# Tuning a helical minibinder against an SCP-2 family protein

The binder covered a mostly helical surface near the C-terminus of an SCP-2 sterol transfer family protein from Actinocatenispora. Leucines, alanines, a valine and a tryptophan made up much of this patch, with arginines and a short loop alongside. The 69-residue minibinder met it mainly through its second and third helices.

Target sequence: MATVEECRQALDTLSERMVAHAAELSSTVNLDRRMVLRLRDLGVAFRGRMNDGAITEIEPGDDPKARIQIELTSDDLVAMVDGQLDFARSWAAGRVSVKANVLDLLKLRKLL

Starting binder: QKSKAYKKIEKKLKKEAKKLIKSGPTKESLEEFAEIFEDLVKENEDKMSEEEKQELFKIFIQLYVALQQ

All structures and binding outcomes here came from computation, not experiment. Each mutant was built on, and compared with, the best design so far, called the baseline. Residues numbered up to 69 below are the binder's, and higher numbers are the target's.

## 1. K53Y and Q54S

The binder's K53 rested against the target's V102, and Q54 hydrogen-bonded to the backbone of A100. The mutant was predicted to bind far worse. Y53 still met V102, but S54 made no lasting contact, and E50 lost its hydrogen bond to the V102 backbone. Serine was probably too short to reach the target's loop.

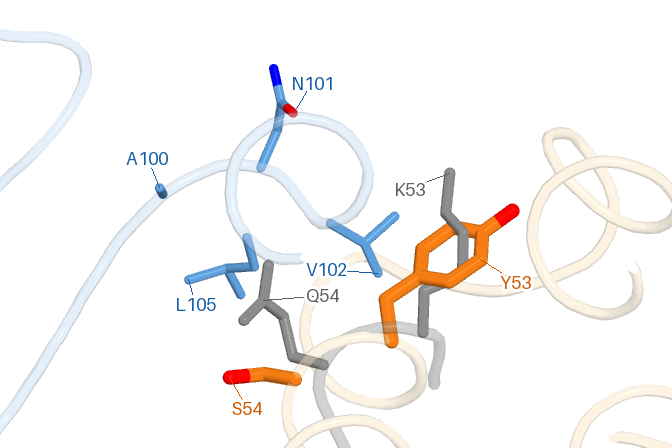
Q54S and K53Y near A100, N101, V102 and L105, with old side chains in gray, new ones in orange and target residues in blue. Here and below, any dashes link polar atoms that lie close in one sampled model; the text counts only contacts that most of the models share.

## 2. F57N and F60L

F57 lay against the target's W91, V102, L105 and L106, while F60 only grazed L106 and R109. The predicted effect was negative. L60 settled against L106, and N57 hydrogen-bonded to the A100 backbone but gave up W91 and L106. A small amide was likely a poor substitute for a ring on such a greasy surface.

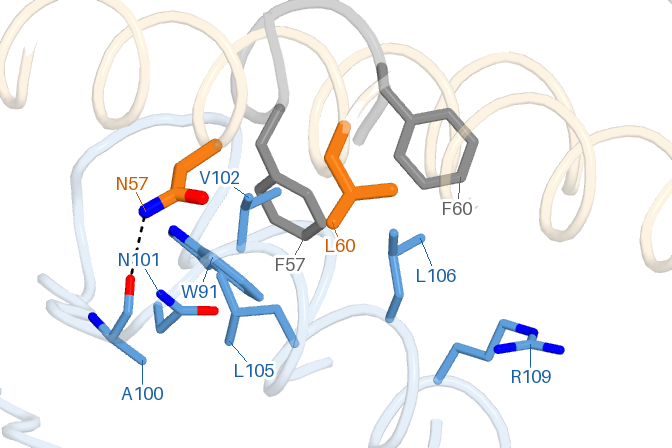
F57N and F60L beside the target's W91, A100, V102, L105, L106 and R109.

## 3. F37R and Q54T

F37 leaned on the target's L106, and Q54 bonded to the A100 backbone. Changing both was computed to be strongly unfavorable. The mutant could not be placed reliably on the target, so its contacts were unknown. A charge beside leucine and a shorter side chain at 54 were both plausible costs.

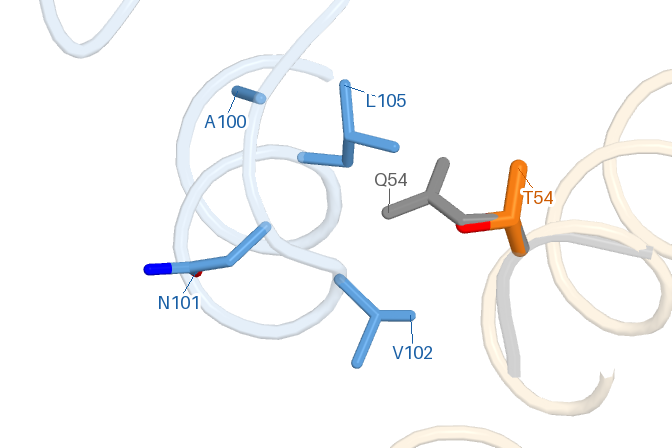
Q54T, overlaid on the baseline's pose, near the target's A100, N101, V102 and L105.

## 4. E45D and F57L

E45, in a binder loop, just brushed the target's L103, while F57 covered the hydrophobic patch around W91. This pair was predicted to bind worse. D45 had no consistent partner, and L57 kept W91 and V102 but lost L105 and L106. Leucine seemed too small to span the patch.

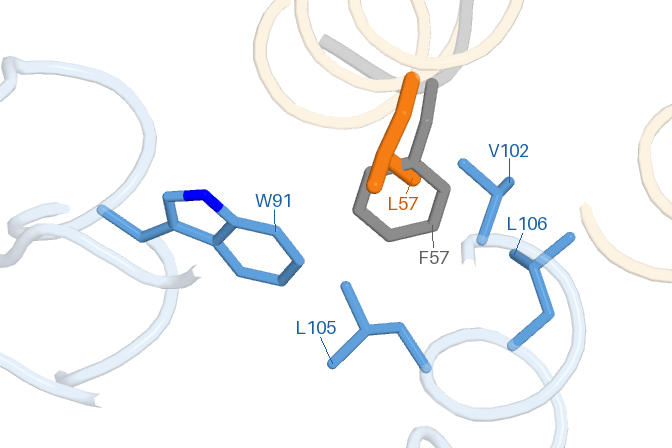
F57L against the target's W91, V102, L105 and L106.

## 5. V41I and E45I

V41 and E45 made only glancing contact with the target's V102 and L103, respectively. The mutations were computed to be favorable, and the mutant became the baseline. I41 now pressed against V102 and L106, I45 covered L103, and both F57 and F60 engaged R109. Extra hydrocarbon probably filled out a loosely fitted edge, though the two isoleucines' shares could not be separated.

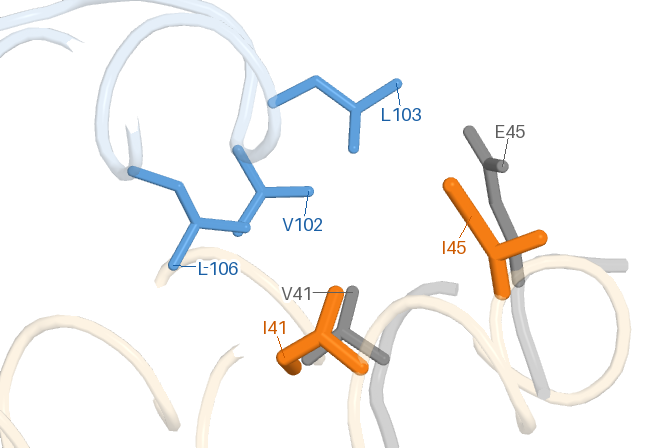
V41I and E45I facing the target's V102, L103 and L106.

## 6. E38P and F57Y

E38 lay along the target's L106, and F57 now touched W91, L105, L106 and R109. The predicted effect was strongly negative, so the baseline stood. P38 still met L106, while Y57 traded R109 for V102 and hydrogen-bonded to the L105 backbone. Proline may have strained helix 2, and the added hydroxyl may have shifted the ring.

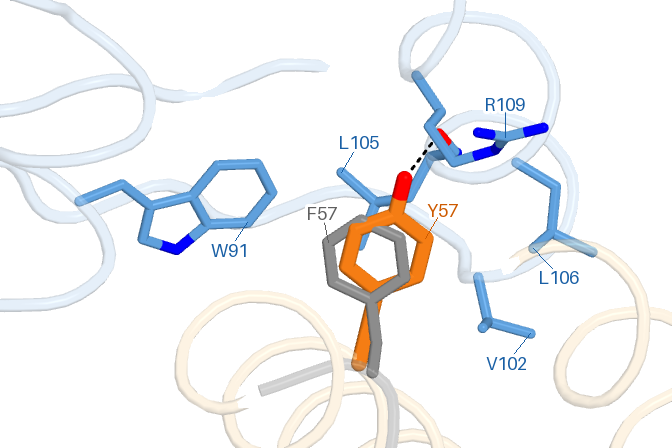
F57Y among the target's W91, V102, L105, L106 and R109.

## 7. E31Q and L63Y

E31 formed a salt bridge with the target's R109, whereas L63 had no regular contact. Predicted binding was essentially unchanged, and the baseline was kept. Q31 only skimmed R109, Y63 stayed clear of the target, and Y64 came against R109. Either the salt bridge mattered little or the new contact offset its loss.

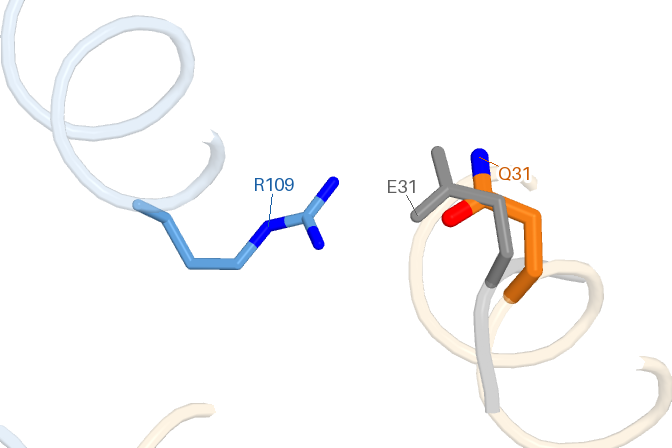
E31Q next to the target's R109.

## 8. F57H and V65L

F57 sat on the patch around the target's W91, and V65 nestled against A88, R89 and A92. The mutant was predicted to bind much worse. H57 made contacts like those of Y57, L65 lost A92, and E50 let go of N101 and V102. A polar ring may have suited the patch poorly, and leucine may have been too long for the site at 65.

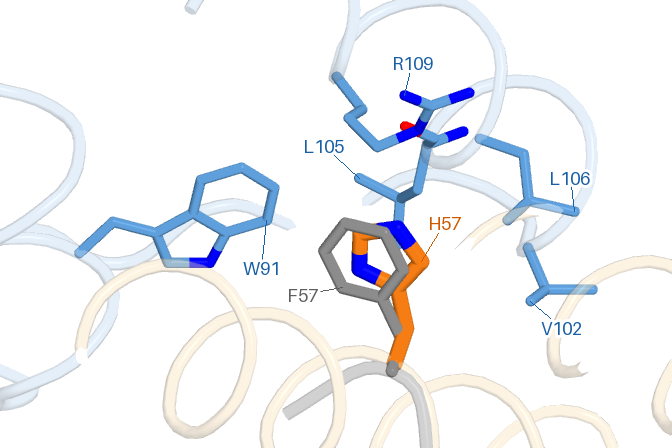
F57H with the target's W91, V102, L105, L106 and R109.

## 9. E31D and A34K

E31 paired with the target's R109, which A34 touched only lightly. These mutations were computed to be very unfavorable. D31 lost the arginine and K34 hardly met it, although E38 formed a salt bridge in their place. Since the E31Q mutant had lost the same bridge without a predicted penalty, a lysine close to the positive R109 was the likelier problem.

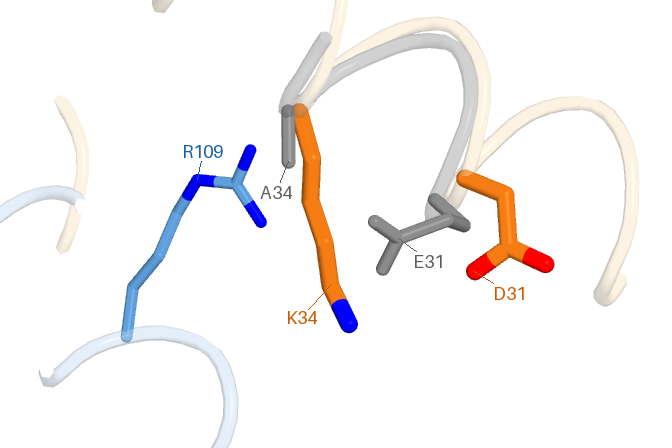
E31D and A34K around the target's R109.

## 10. F37E and F57Y

F37 bore on the target's L106, as did F57, which also reached W91, L105 and R109. Here the predicted effect was negative. E37 largely withdrew from L106, and Y57 repeated its backbone bond to L105. The penalty was smaller than when F57Y came with E38P, suggesting that the proline cost more than this glutamate.

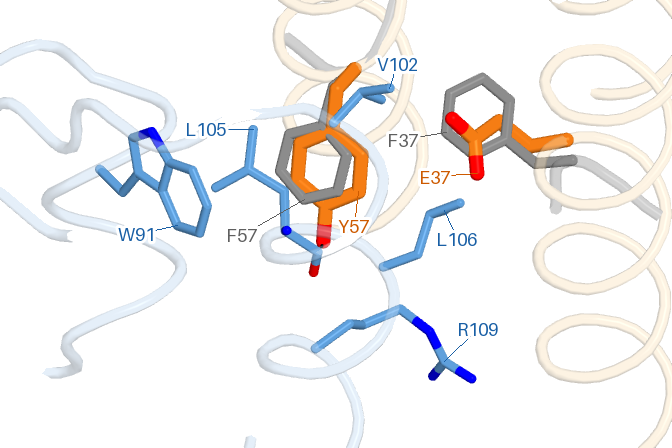
F57Y and F37E near the target's W91, V102, L105, L106 and R109.

## 11. K42Y, F60W and I61L

K42 rested on the target's L103, F60 on R109 and I61 on A92. The triple mutant was predicted to bind better and took over as the baseline. Y42 and W60 kept the same partners, while L61 added W91. E38 also gained a salt bridge with R109, and the backbone of V65 hydrogen-bonded to R89. Broad rings likely covered the leucine and arginine more fully, but no mutation was tested alone.

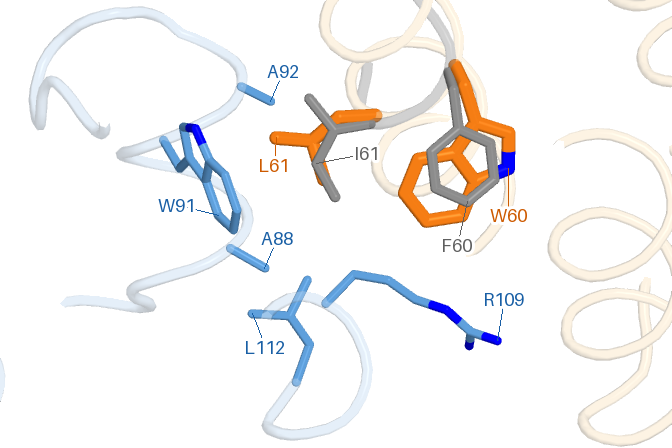
I61L and F60W beside the target's A88, W91, A92, R109 and L112.

## 12. I41K, L61I and Q68M

I41 touched the target's V102 and L106, L61 touched W91 and A92, and Q68 grazed R89. The combination was computed to be highly unfavorable. No dependable binding arrangement emerged. Isoleucine at 61 had been tolerated in earlier baselines, so suspicion fell mainly on the lysine, which put a charge where the target offered hydrocarbon.

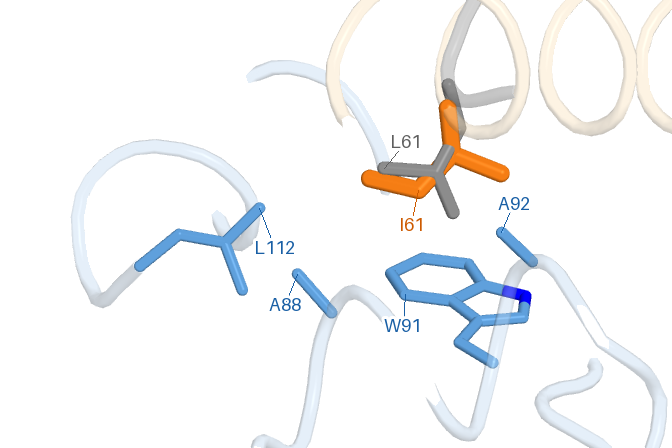
L61I near the target's A88, W91, A92 and L112.

## 13. I45K, Q54L and W60Y

I45 covered the target's L103, Q54 bonded to the A100 backbone, and W60 lay against R109. Together, the changes had a large negative predicted effect. Y60 stayed on R109, but K45 left L103, and L54 met V102 with no polar group to offer A100. Losing both hydrophobic cover and a hydrogen bond could account for the drop.

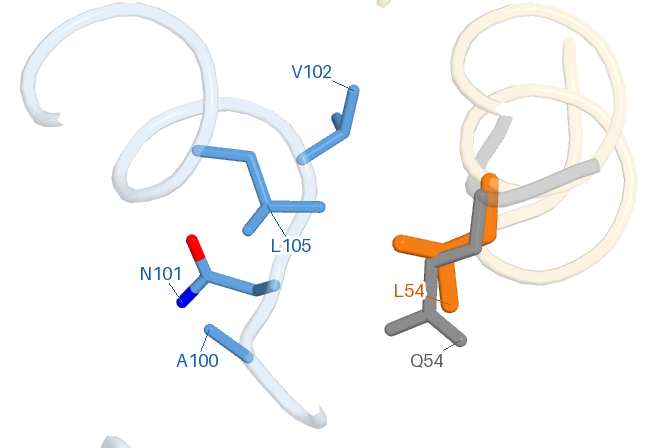
Q54L by the target's A100, N101, V102 and L105.

## 14. L61D and V65A

L61 and V65 together covered the target's A88, R89, W91 and A92. This mutant was predicted to bind far worse. Its position on the target was too uncertain to read contacts from. Aspartate would be costly to bury against tryptophan and alanine, and A65 would probably leave a gap.

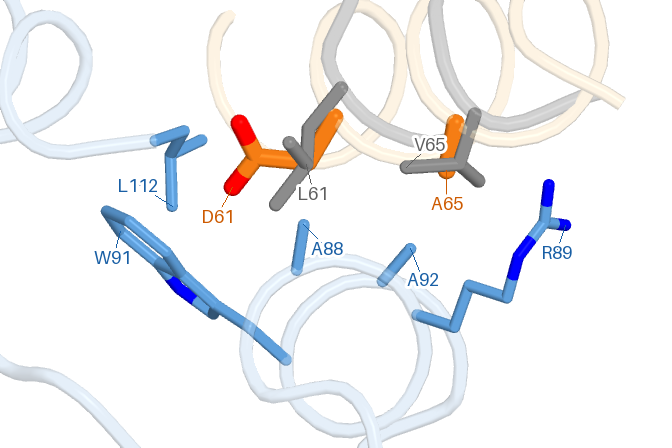
V65A and L61D, superimposed on the baseline's pose, with the target's A88, R89, W91, A92 and L112.

## 15. E38F and E50L

E38 touched the target's L106 and paired with R109, while E50 met N101 and hydrogen-bonded to the V102 backbone. Replacing both glutamates was computed to be strongly unfavorable. The modelling did not settle on a trustworthy complex. Neither new side chain could make those polar bonds, which may explain the result.

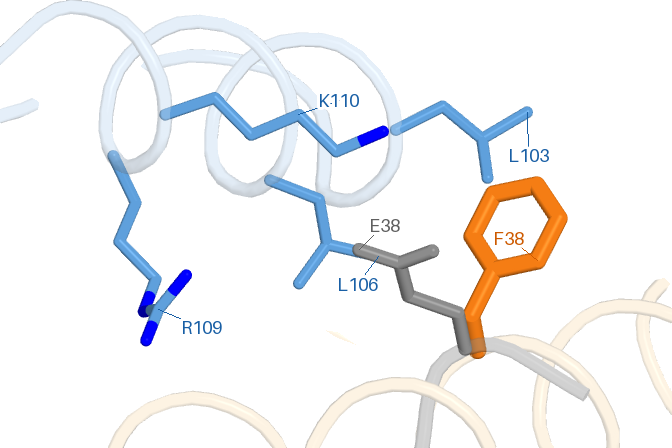
E38F facing the target's L103, L106, R109 and K110.

## 16. E38P, L61Q and Q68R

E38 engaged the target's L106 and R109, L61 sat on W91 and A92, and Q68 brushed R89. The predicted effect was large and negative. R68 found a salt bridge with the target's D86, and Q61 kept leucine's partners, but R109 lost its bridges to both positions 31 and 38. The new ion pair apparently could not offset a helical proline and a more polar residue at 61.

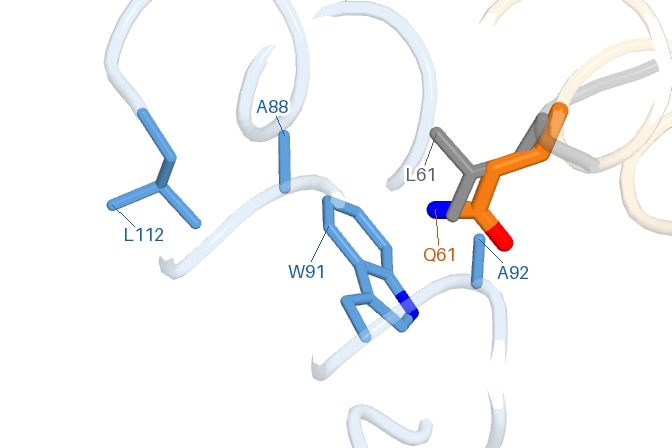
L61Q against the target's A88, W91, A92 and L112.

## 17. L61F and Q62I

L61 met the target's W91 and A92, and Q62 both touched A92 and bonded to its backbone. The mutant was predicted to bind about as well as the baseline, which stayed in place. F61 extended to A88 and R109, while I62 kept the A92 contact without the hydrogen bond. Elsewhere, E38 paired with K110, I41 lost L106 and V65 lost its bond to R89, so gains and losses may have cancelled.

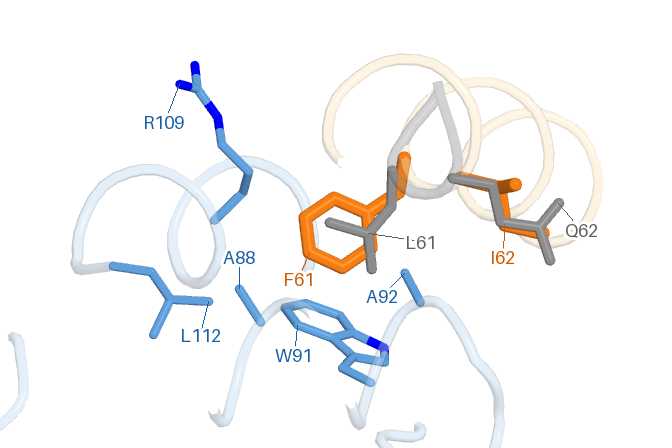
L61F and Q62I among the target's A88, W91, A92, R109 and L112.

## 18. E38Q, E50D and F57I

E38 paired with the target's R109, E50 held N101 and V102, and F57 spanned W91, L105, L106 and R109. These substitutions were computed to be very unfavorable. Q38 made a hydrogen bond in place of the salt bridge, D50 lost contact, and I57 touched only V102 and L105. Each change looked conservative, yet each likely sacrificed charge, reach or area.

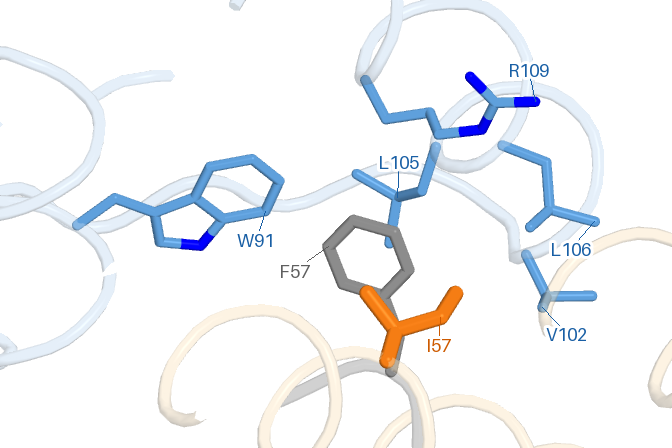
F57I near the target's W91, V102, L105, L106 and R109.

## 19. E50S and L61H

E50 reached the target's N101 and V102, and L61 lay on W91 and A92. The pair was predicted to bind worse. H61 kept the same neighbors, but S50 had no stable contact. Like aspartate, serine was probably too short, and histidine may have been too polar for its site.

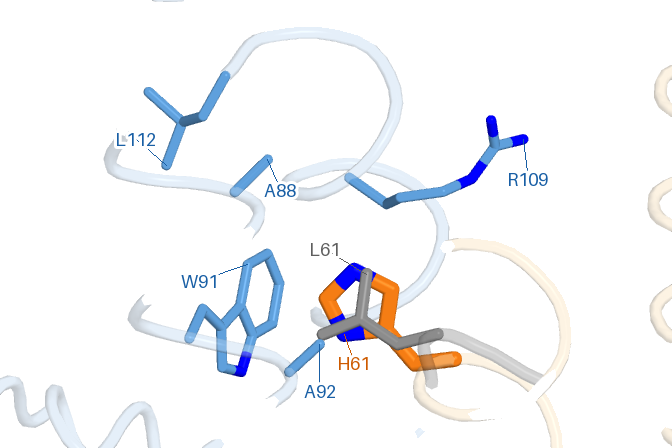
L61H beside the target's A88, W91, A92, R109 and L112.

## The final design

Mutant 11 was the best overall, carrying V41I and E45I from mutant 5 along with K42Y, F60W and I61L. It was predicted to bind far better than the starting design, with a confidently modelled interface.

Final binder: QKSKAYKKIEKKLKKEAKKLIKSGPTKESLEEFAEIFEDLIYENIDKMSEEEKQELFKIWLQLYVALQQ

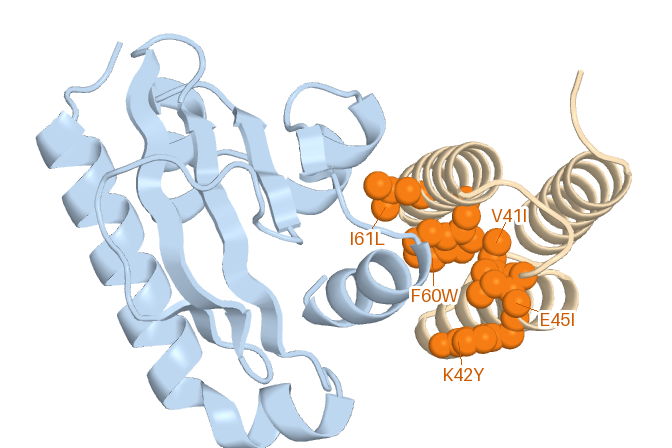
The final complex, with the target in pale blue, the binder in pale orange and side chains that differ from the start as orange spheres.

## What this target wants

The predictions favored hydrophobic cover over the target's V102, L103 and L106, supplied by the binder's F37, I41, Y42 and I45. At the center they favored F57, since every mutant that replaced it fared worse, whether with a polar, aliphatic or other aromatic residue. Toward W91 and A92, they favored leucine at 61, with phenylalanine also tolerated, and a compact valine at 65.

Around that core, the preferred design set W60 and E38 against the target's R109, and used the long polar side chains of E50 and Q54 to reach the backbone at V102 and A100. The bonds made by E31 and Q62 appeared more negotiable.

The predictions argued against new charges at 37, 41 or 61, lysine at 34 or 45, proline at 38, and short side chains at 50 or 54. Because mutations always came in groups, these preferences for individual positions remain inferences.